Interviewer: The target is YtcD, a putative HTH-type transcriptional regulator from Microbacteriaceae. The site spans helices, strands and loops, and the binder is a 68-residue minibinder.

Target sequence: MSTDLNSIKERIQATDRDVFFSVLSHIGDKWSLVLLGVLSREPMRYTQLVERIPKISRRMLTVTLRQLERDGLIERVVHAETPPWFEYALTELGQTLIVPVRALADWTLDNIDLIIEKRAAYDRENPST

Starting binder: ASEEEKRRRVEAAAREVKRNFERFARGELTLDEVYEKYKELKALLPTPEEREKLTNYFEYYFLKFTDQ

How do they meet?

Designer: Mainly through the binder's second and third helices, which face a surface of arginines, threonines and hydrophobic side chains. Every structure and outcome here is a computational prediction, with no assay behind it. Each step modifies the best design so far, the current lead.

Interviewer: We begin with leucine in place of Asp67, a binder loop residue that forms a salt bridge with target Arg76. Is this predicted to be a stronger binder than the start, or a weaker one?

Designer: A weaker one, with no reliable placement on the target. A greasy side chain probably sits poorly beside charged arginine.

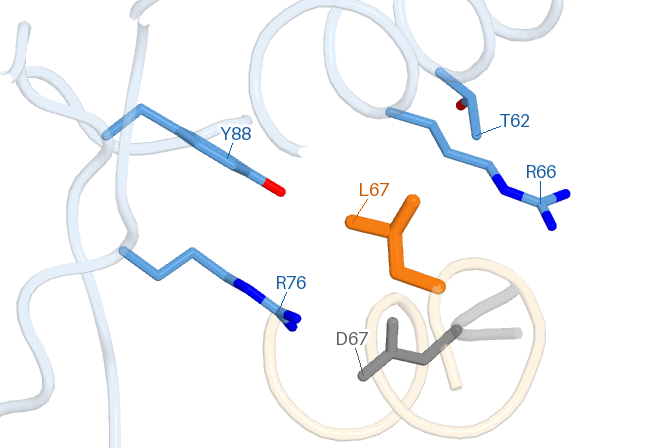
Leucine (orange) in place of binder Asp67 (gray), with target Thr62, Arg66, Arg76 and Tyr88 in blue. Dashes in these pictures mark polar contacts in a single prediction; the discussion ignores those that don't recur across predictions.

Interviewer: With glutamate in place of Asp67, opposite that same arginine, is the binder a weaker or stronger predicted partner?

Designer: Apparently neither. The salt bridge survives, so the longer acid seems to fit. Binder Tyr38 and Asn56 pick up contacts with target Thr47 and Trp85, respectively, to no evident benefit. A tie leaves the current lead unchanged.

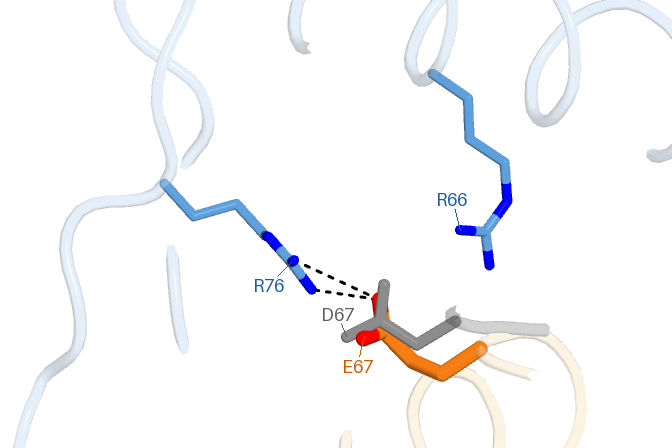
Glutamate in place of binder Asp67, with target Arg66 and Arg76.

Interviewer: Glu59, on the binder's third helix, lies against target Arg45 and Thr47, forming a salt bridge with the first and hydrogen bonds to the second's backbone and side chain. Does valine in place of Glu59 raise, lower or preserve predicted binding?

Designer: It lowers it sharply, and no dependable complex emerges. Valine's short, nonpolar side chain can supply none of those polar interactions, which likely explains the loss.

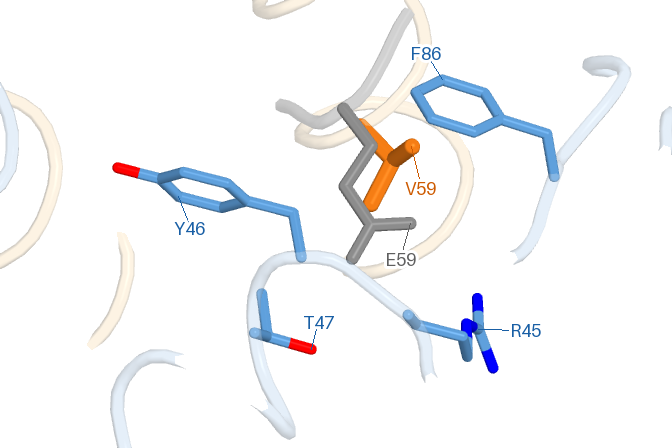
Valine in place of binder Glu59, with target Arg45, Tyr46, Thr47 and Phe86.

Interviewer: Next door, binder Phe58 rests against target Tyr46 and Thr47. Does serine in place of Phe58 make a stronger predicted binder, or a weaker one?

Designer: A weaker one, whose position is uncertain. Serine is presumably too small and polar to cover the surface the ring did.

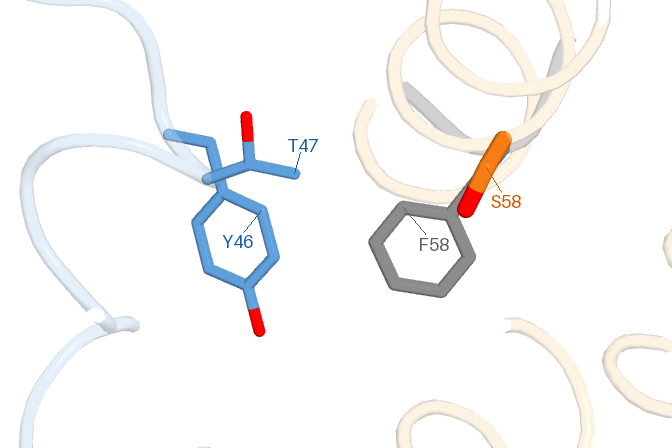
Serine in place of binder Phe58, with target Tyr46 and Thr47.

Interviewer: Binder Thr55, also on the third helix, touches target Thr47. With glutamine in place of Thr55, is the modelled partnership weaker or stronger?

Designer: Neither, it appears. Glutamine hydrogen-bonds to target Thr47 and leans on Arg45. Binder Asn56 gains contact with target Trp85, while binder Leu31 leaves target Thr62. These changes may simply balance out.

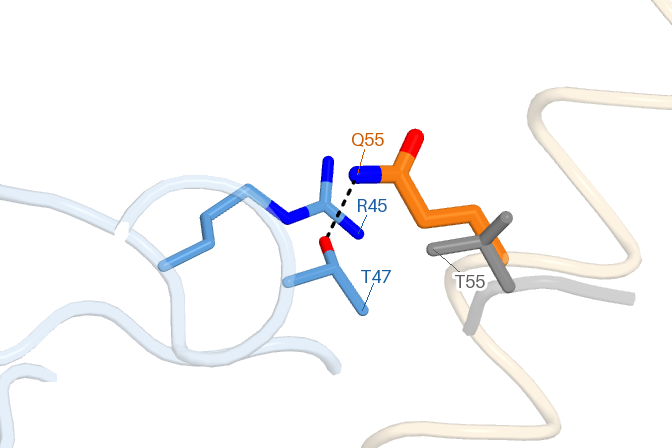
Glutamine in place of binder Thr55, with target Arg45 and Thr47.

Interviewer: At that same contact with target Thr47, is glycine in place of Thr55 expected to raise, lower or preserve binding?

Designer: To lower it, leaving the contacts unresolved. Glycine has no side chain to pack and tends to loosen helices; either could matter.

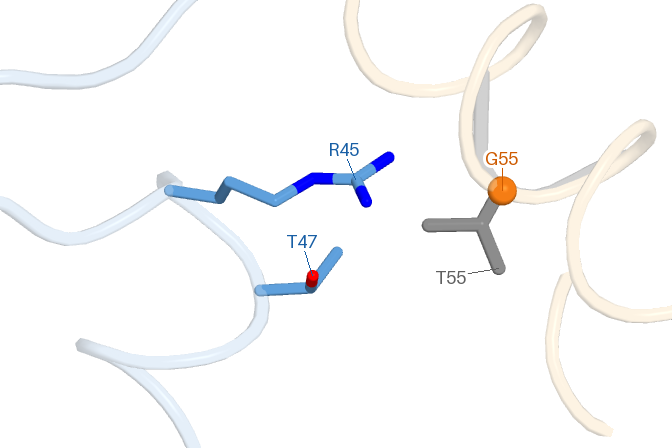
Glycine in place of binder Thr55, with target Arg45 and Thr47.

Interviewer: On the binder's second helix, Tyr35 lies against target Val50 and Arg58. Which better describes the prediction for valine in place of Tyr35: stronger than the current lead, or weaker?

Designer: Much weaker, with no convincing fit. Valine probably cannot span both target residues as the ring does, and its branching near the backbone is less suited to a helix.

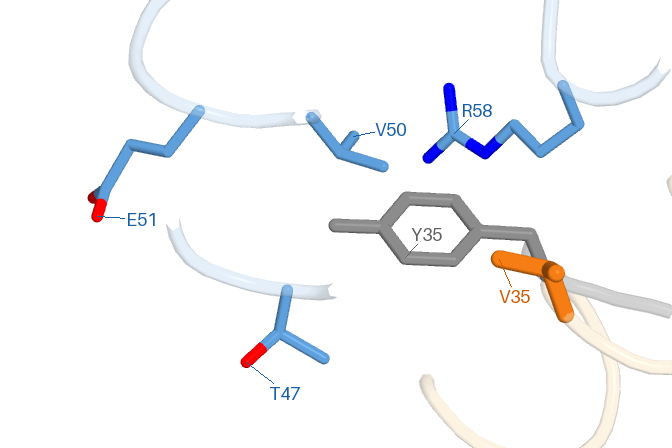
Valine in place of binder Tyr35, with target Thr47, Val50, Glu51 and Arg58.

Interviewer: Back to the binder acid that engages target Arg45 and Thr47. Does tyrosine in place of Glu59 give a weaker or stronger predicted partner?

Designer: Far weaker, it appears, and the arrangement is unclear. Tyrosine can hydrogen-bond, but it lacks the charge and may be too bulky here.

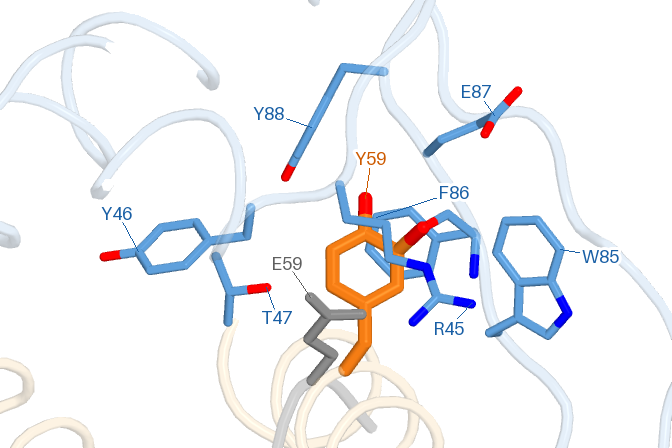
Tyrosine in place of binder Glu59, with target residues including Arg45, Thr47 and Phe86.

Interviewer: Binder Tyr38, on the second helix, only grazes target Thr47. Does arginine in place of Tyr38 raise, lower or preserve computed binding?

Designer: It lowers it greatly, with no trustworthy complex to inspect. So faint a contact hardly explains that. Perhaps the ring supports the binder's fold, or a positive charge is unwelcome near the target's arginines.

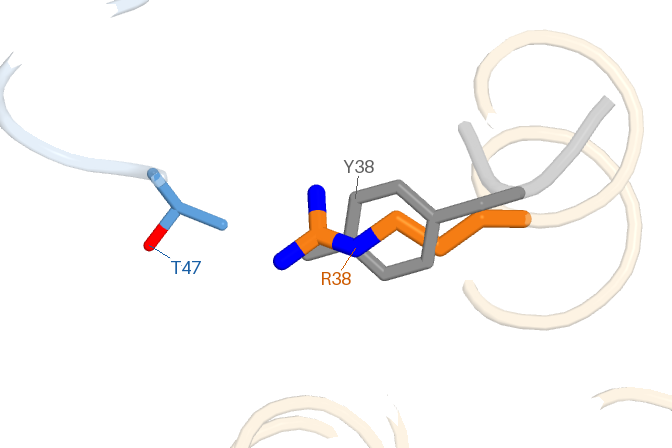
Arginine in place of binder Tyr38, with target Thr47.

Interviewer: Consider glutamine in place of Glu59, again facing target Arg45 and Thr47. Is that a stronger or weaker binder in the predictions?

Designer: A weaker one, with no settled position, though it suffers less than valine or tyrosine. Glutamine keeps roughly the shape and some hydrogen-bonding ability, suggesting that the negative charge itself matters.

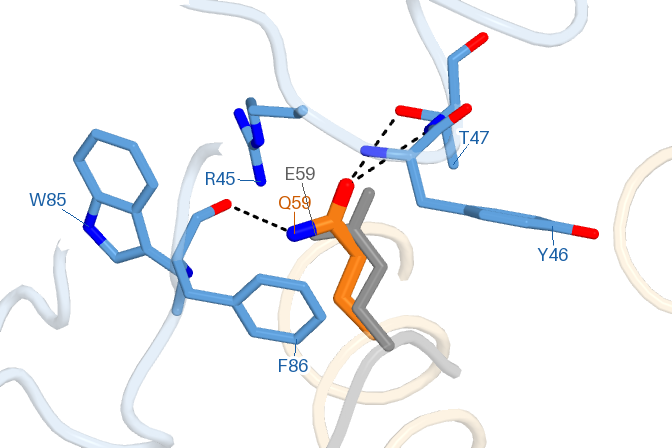
Glutamine in place of binder Glu59, with target residues including Arg45 and Thr47.

Interviewer: And with histidine in place of Glu59, against those same residues, should we expect a weaker or stronger partner?

Designer: Weaker, it appears, and again its contacts cannot be assigned. Histidine's compact polar ring may soften the loss, but it cannot form a salt bridge with arginine.

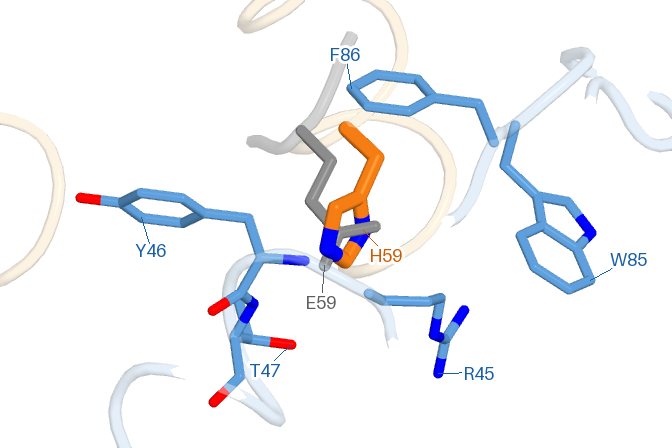
Histidine in place of binder Glu59, with target residues including Arg45, Thr47 and Trp85.

Interviewer: Returning to the binder loop and its salt bridge with target Arg76, does glycine in place of Asp67 raise, lower or preserve predicted binding?

Designer: It preserves it, although glycine makes no lasting target contact. The bridge therefore looks dispensable. Leucine's trouble was probably its bulk or greasiness more than the missing charge.

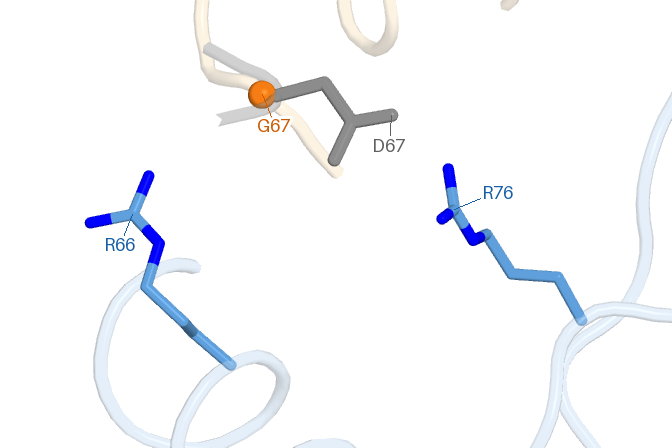
Glycine in place of binder Asp67, with target Arg66 and Arg76.

Interviewer: Now tyrosine in place of Phe58, the binder ring against target Tyr46 and Thr47. Is it modelled as stronger than the current lead, or weaker?

Designer: Neither; predicted binding is equivalent. Tyrosine keeps both contacts, though binder Leu31 loses target Thr62. The ring seems to be what counts, with the hydroxyl merely tolerated.

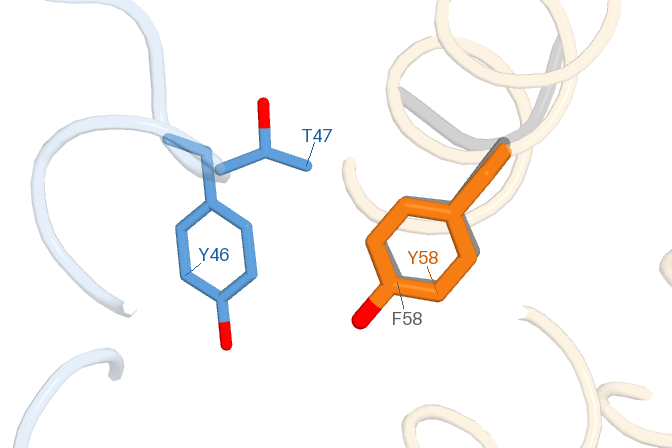
Tyrosine in place of binder Phe58, with target Tyr46 and Thr47.

Interviewer: With serine in place of Thr55, where the binder touches target Thr47, is the predicted partner weaker or stronger?

Designer: Weaker, it appears, with no well-defined docking. Serine keeps the hydroxyl but loses a methyl group. Since glycine also hurts and glutamine is tolerated, this position likely needs enough side chain to pack.

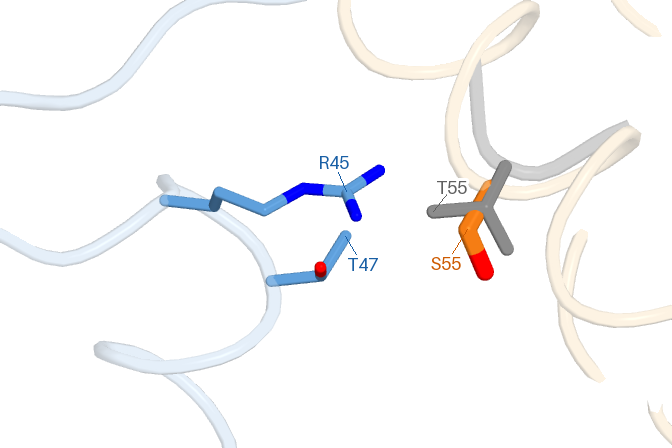
Serine in place of binder Thr55, with target Arg45 and Thr47.

Interviewer: Take leucine in place of Tyr35, the binder ring against target Val50 and Arg58. Does it raise, lower or preserve modelled binding?

Designer: It lowers it, less severely than valine, though the placement is still doubtful. Leucine's extra reach may recover some packing without matching a broad aromatic face.

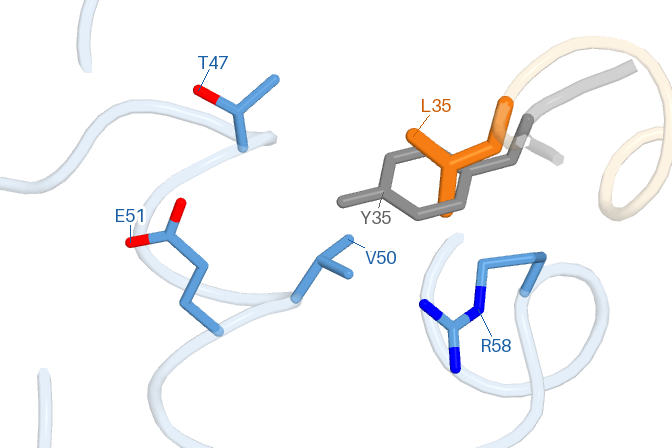
Leucine in place of binder Tyr35, with target Thr47, Val50, Glu51 and Arg58.

Interviewer: Binder Asp32, on the second helix, meets target Arg58 through packing, a salt bridge and a hydrogen bond to its backbone. Is glutamate in place of Asp32 predicted to bind more strongly or more weakly?

Designer: About equally, so the start remains the current lead. Glutamate keeps those interactions, which probably explains the tie, and also touches target Ser57. Binder Tyr38 settles against target Thr47, while binder Leu31 leaves target Thr62.

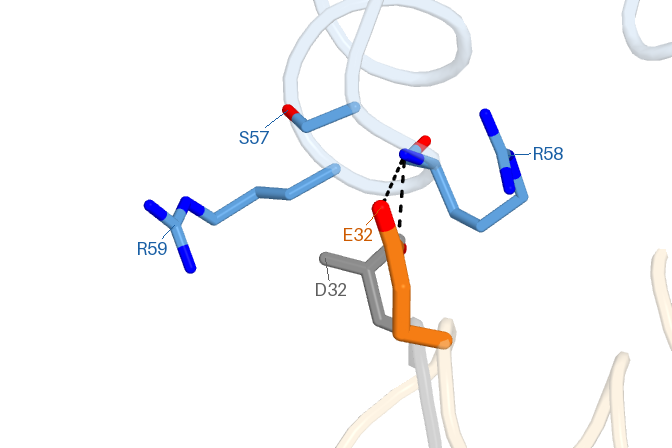
Glutamate in place of binder Asp32, with target Ser57, Arg58 and Arg59.

Interviewer: Binder Asn56, on the third helix, hydrogen-bonds to target Arg45 and rests on Pro83. Does serine in place of Asn56 make a weaker or stronger predicted partner?

Designer: Stronger, it appears, and this becomes the current lead. Serine keeps both interactions. Binder Tyr38 gains target Thr47 and binder Leu31 loses target Thr62, but the previous step shows those shifts without benefit, so the contacts don't explain the gain. A smaller polar residue may just fit more comfortably.

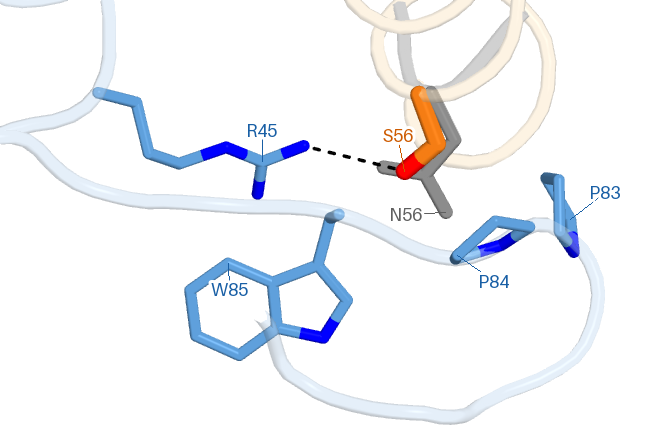
Serine in place of binder Asn56, with target Arg45, Pro83, Pro84 and Trp85.

Interviewer: Further along that helix, binder Phe62 lies against target Tyr46 and Thr62. With Ser56 retained, does tyrosine in place of Phe62 raise, lower or preserve predicted binding?

Designer: It raises it greatly, and the substitution is carried forward. The ring keeps both contacts and adds a hydrogen bond to target Thr62. Gaining a polar interaction without giving up packing is the likely reason.

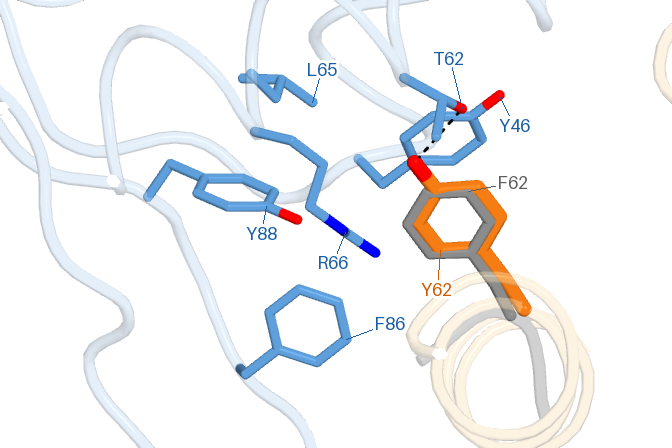
Tyrosine in place of binder Phe62, with target residues including Tyr46, Thr62 and Leu65.

Interviewer: Binder Leu54, on the third helix, has no persistent contact with the target. Is phenylalanine in place of Leu54 predicted to make a stronger binder than the current lead, or a weaker one?

Designer: A stronger one, and it is kept. Phenylalanine has no persistent target contact either, but binder Tyr35 now also reaches target Tyr46. The effect may be indirect, through altered packing between the binder's helices.

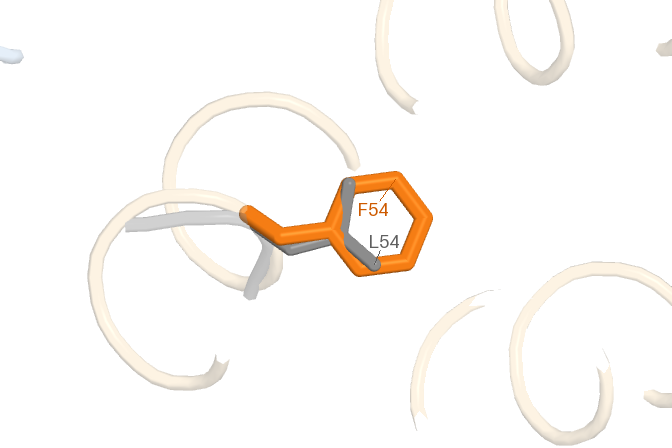
Phenylalanine in place of binder Leu54, with no target residue near enough to draw.

Interviewer: Which design comes out best overall?

Designer: The one combining Ser56, Tyr62 and Phe54. It is predicted to bind far better than the start, with a confidently modelled interface.

Final binder: ASEEEKRRRVEAAAREVKRNFERFARGELTLDEVYEKYKELKALLPTPEEREKFTSYFEYYYLKFTDQ

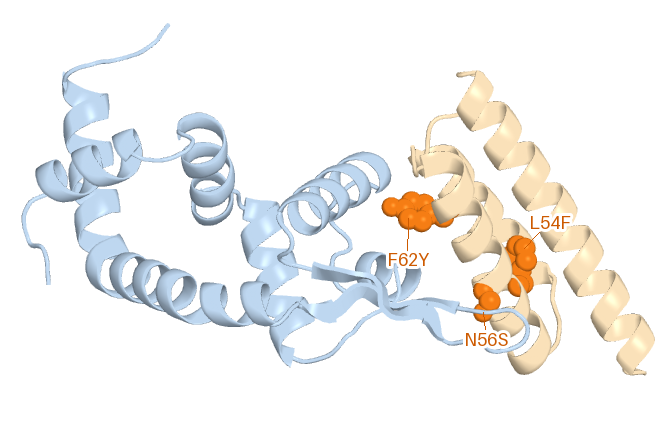
The whole final complex, with the target pale blue, the binder pale orange and the side chains that differ from the start as orange spheres.

Interviewer: What does this target want from a binder?

Designer: The predictions favor glutamate at binder position 59, engaging target Arg45 and Thr47, with aromatic rings around it. They favor tyrosine at 35 against target Val50 and Arg58, phenylalanine or tyrosine at 58 against target Tyr46 and Thr47, and tyrosine at 62 to hydrogen-bond with target Thr62.

Elsewhere on the binder, they favor serine at 56, threonine or glutamine at 55, either acid at 32 facing target Arg58, and phenylalanine at 54 behind the interface. Position 67 accepts an acid or glycine. They argue against leucine there, arginine at 38, smaller side chains at 35, 55 or 58, and giving up the negative charge at 59.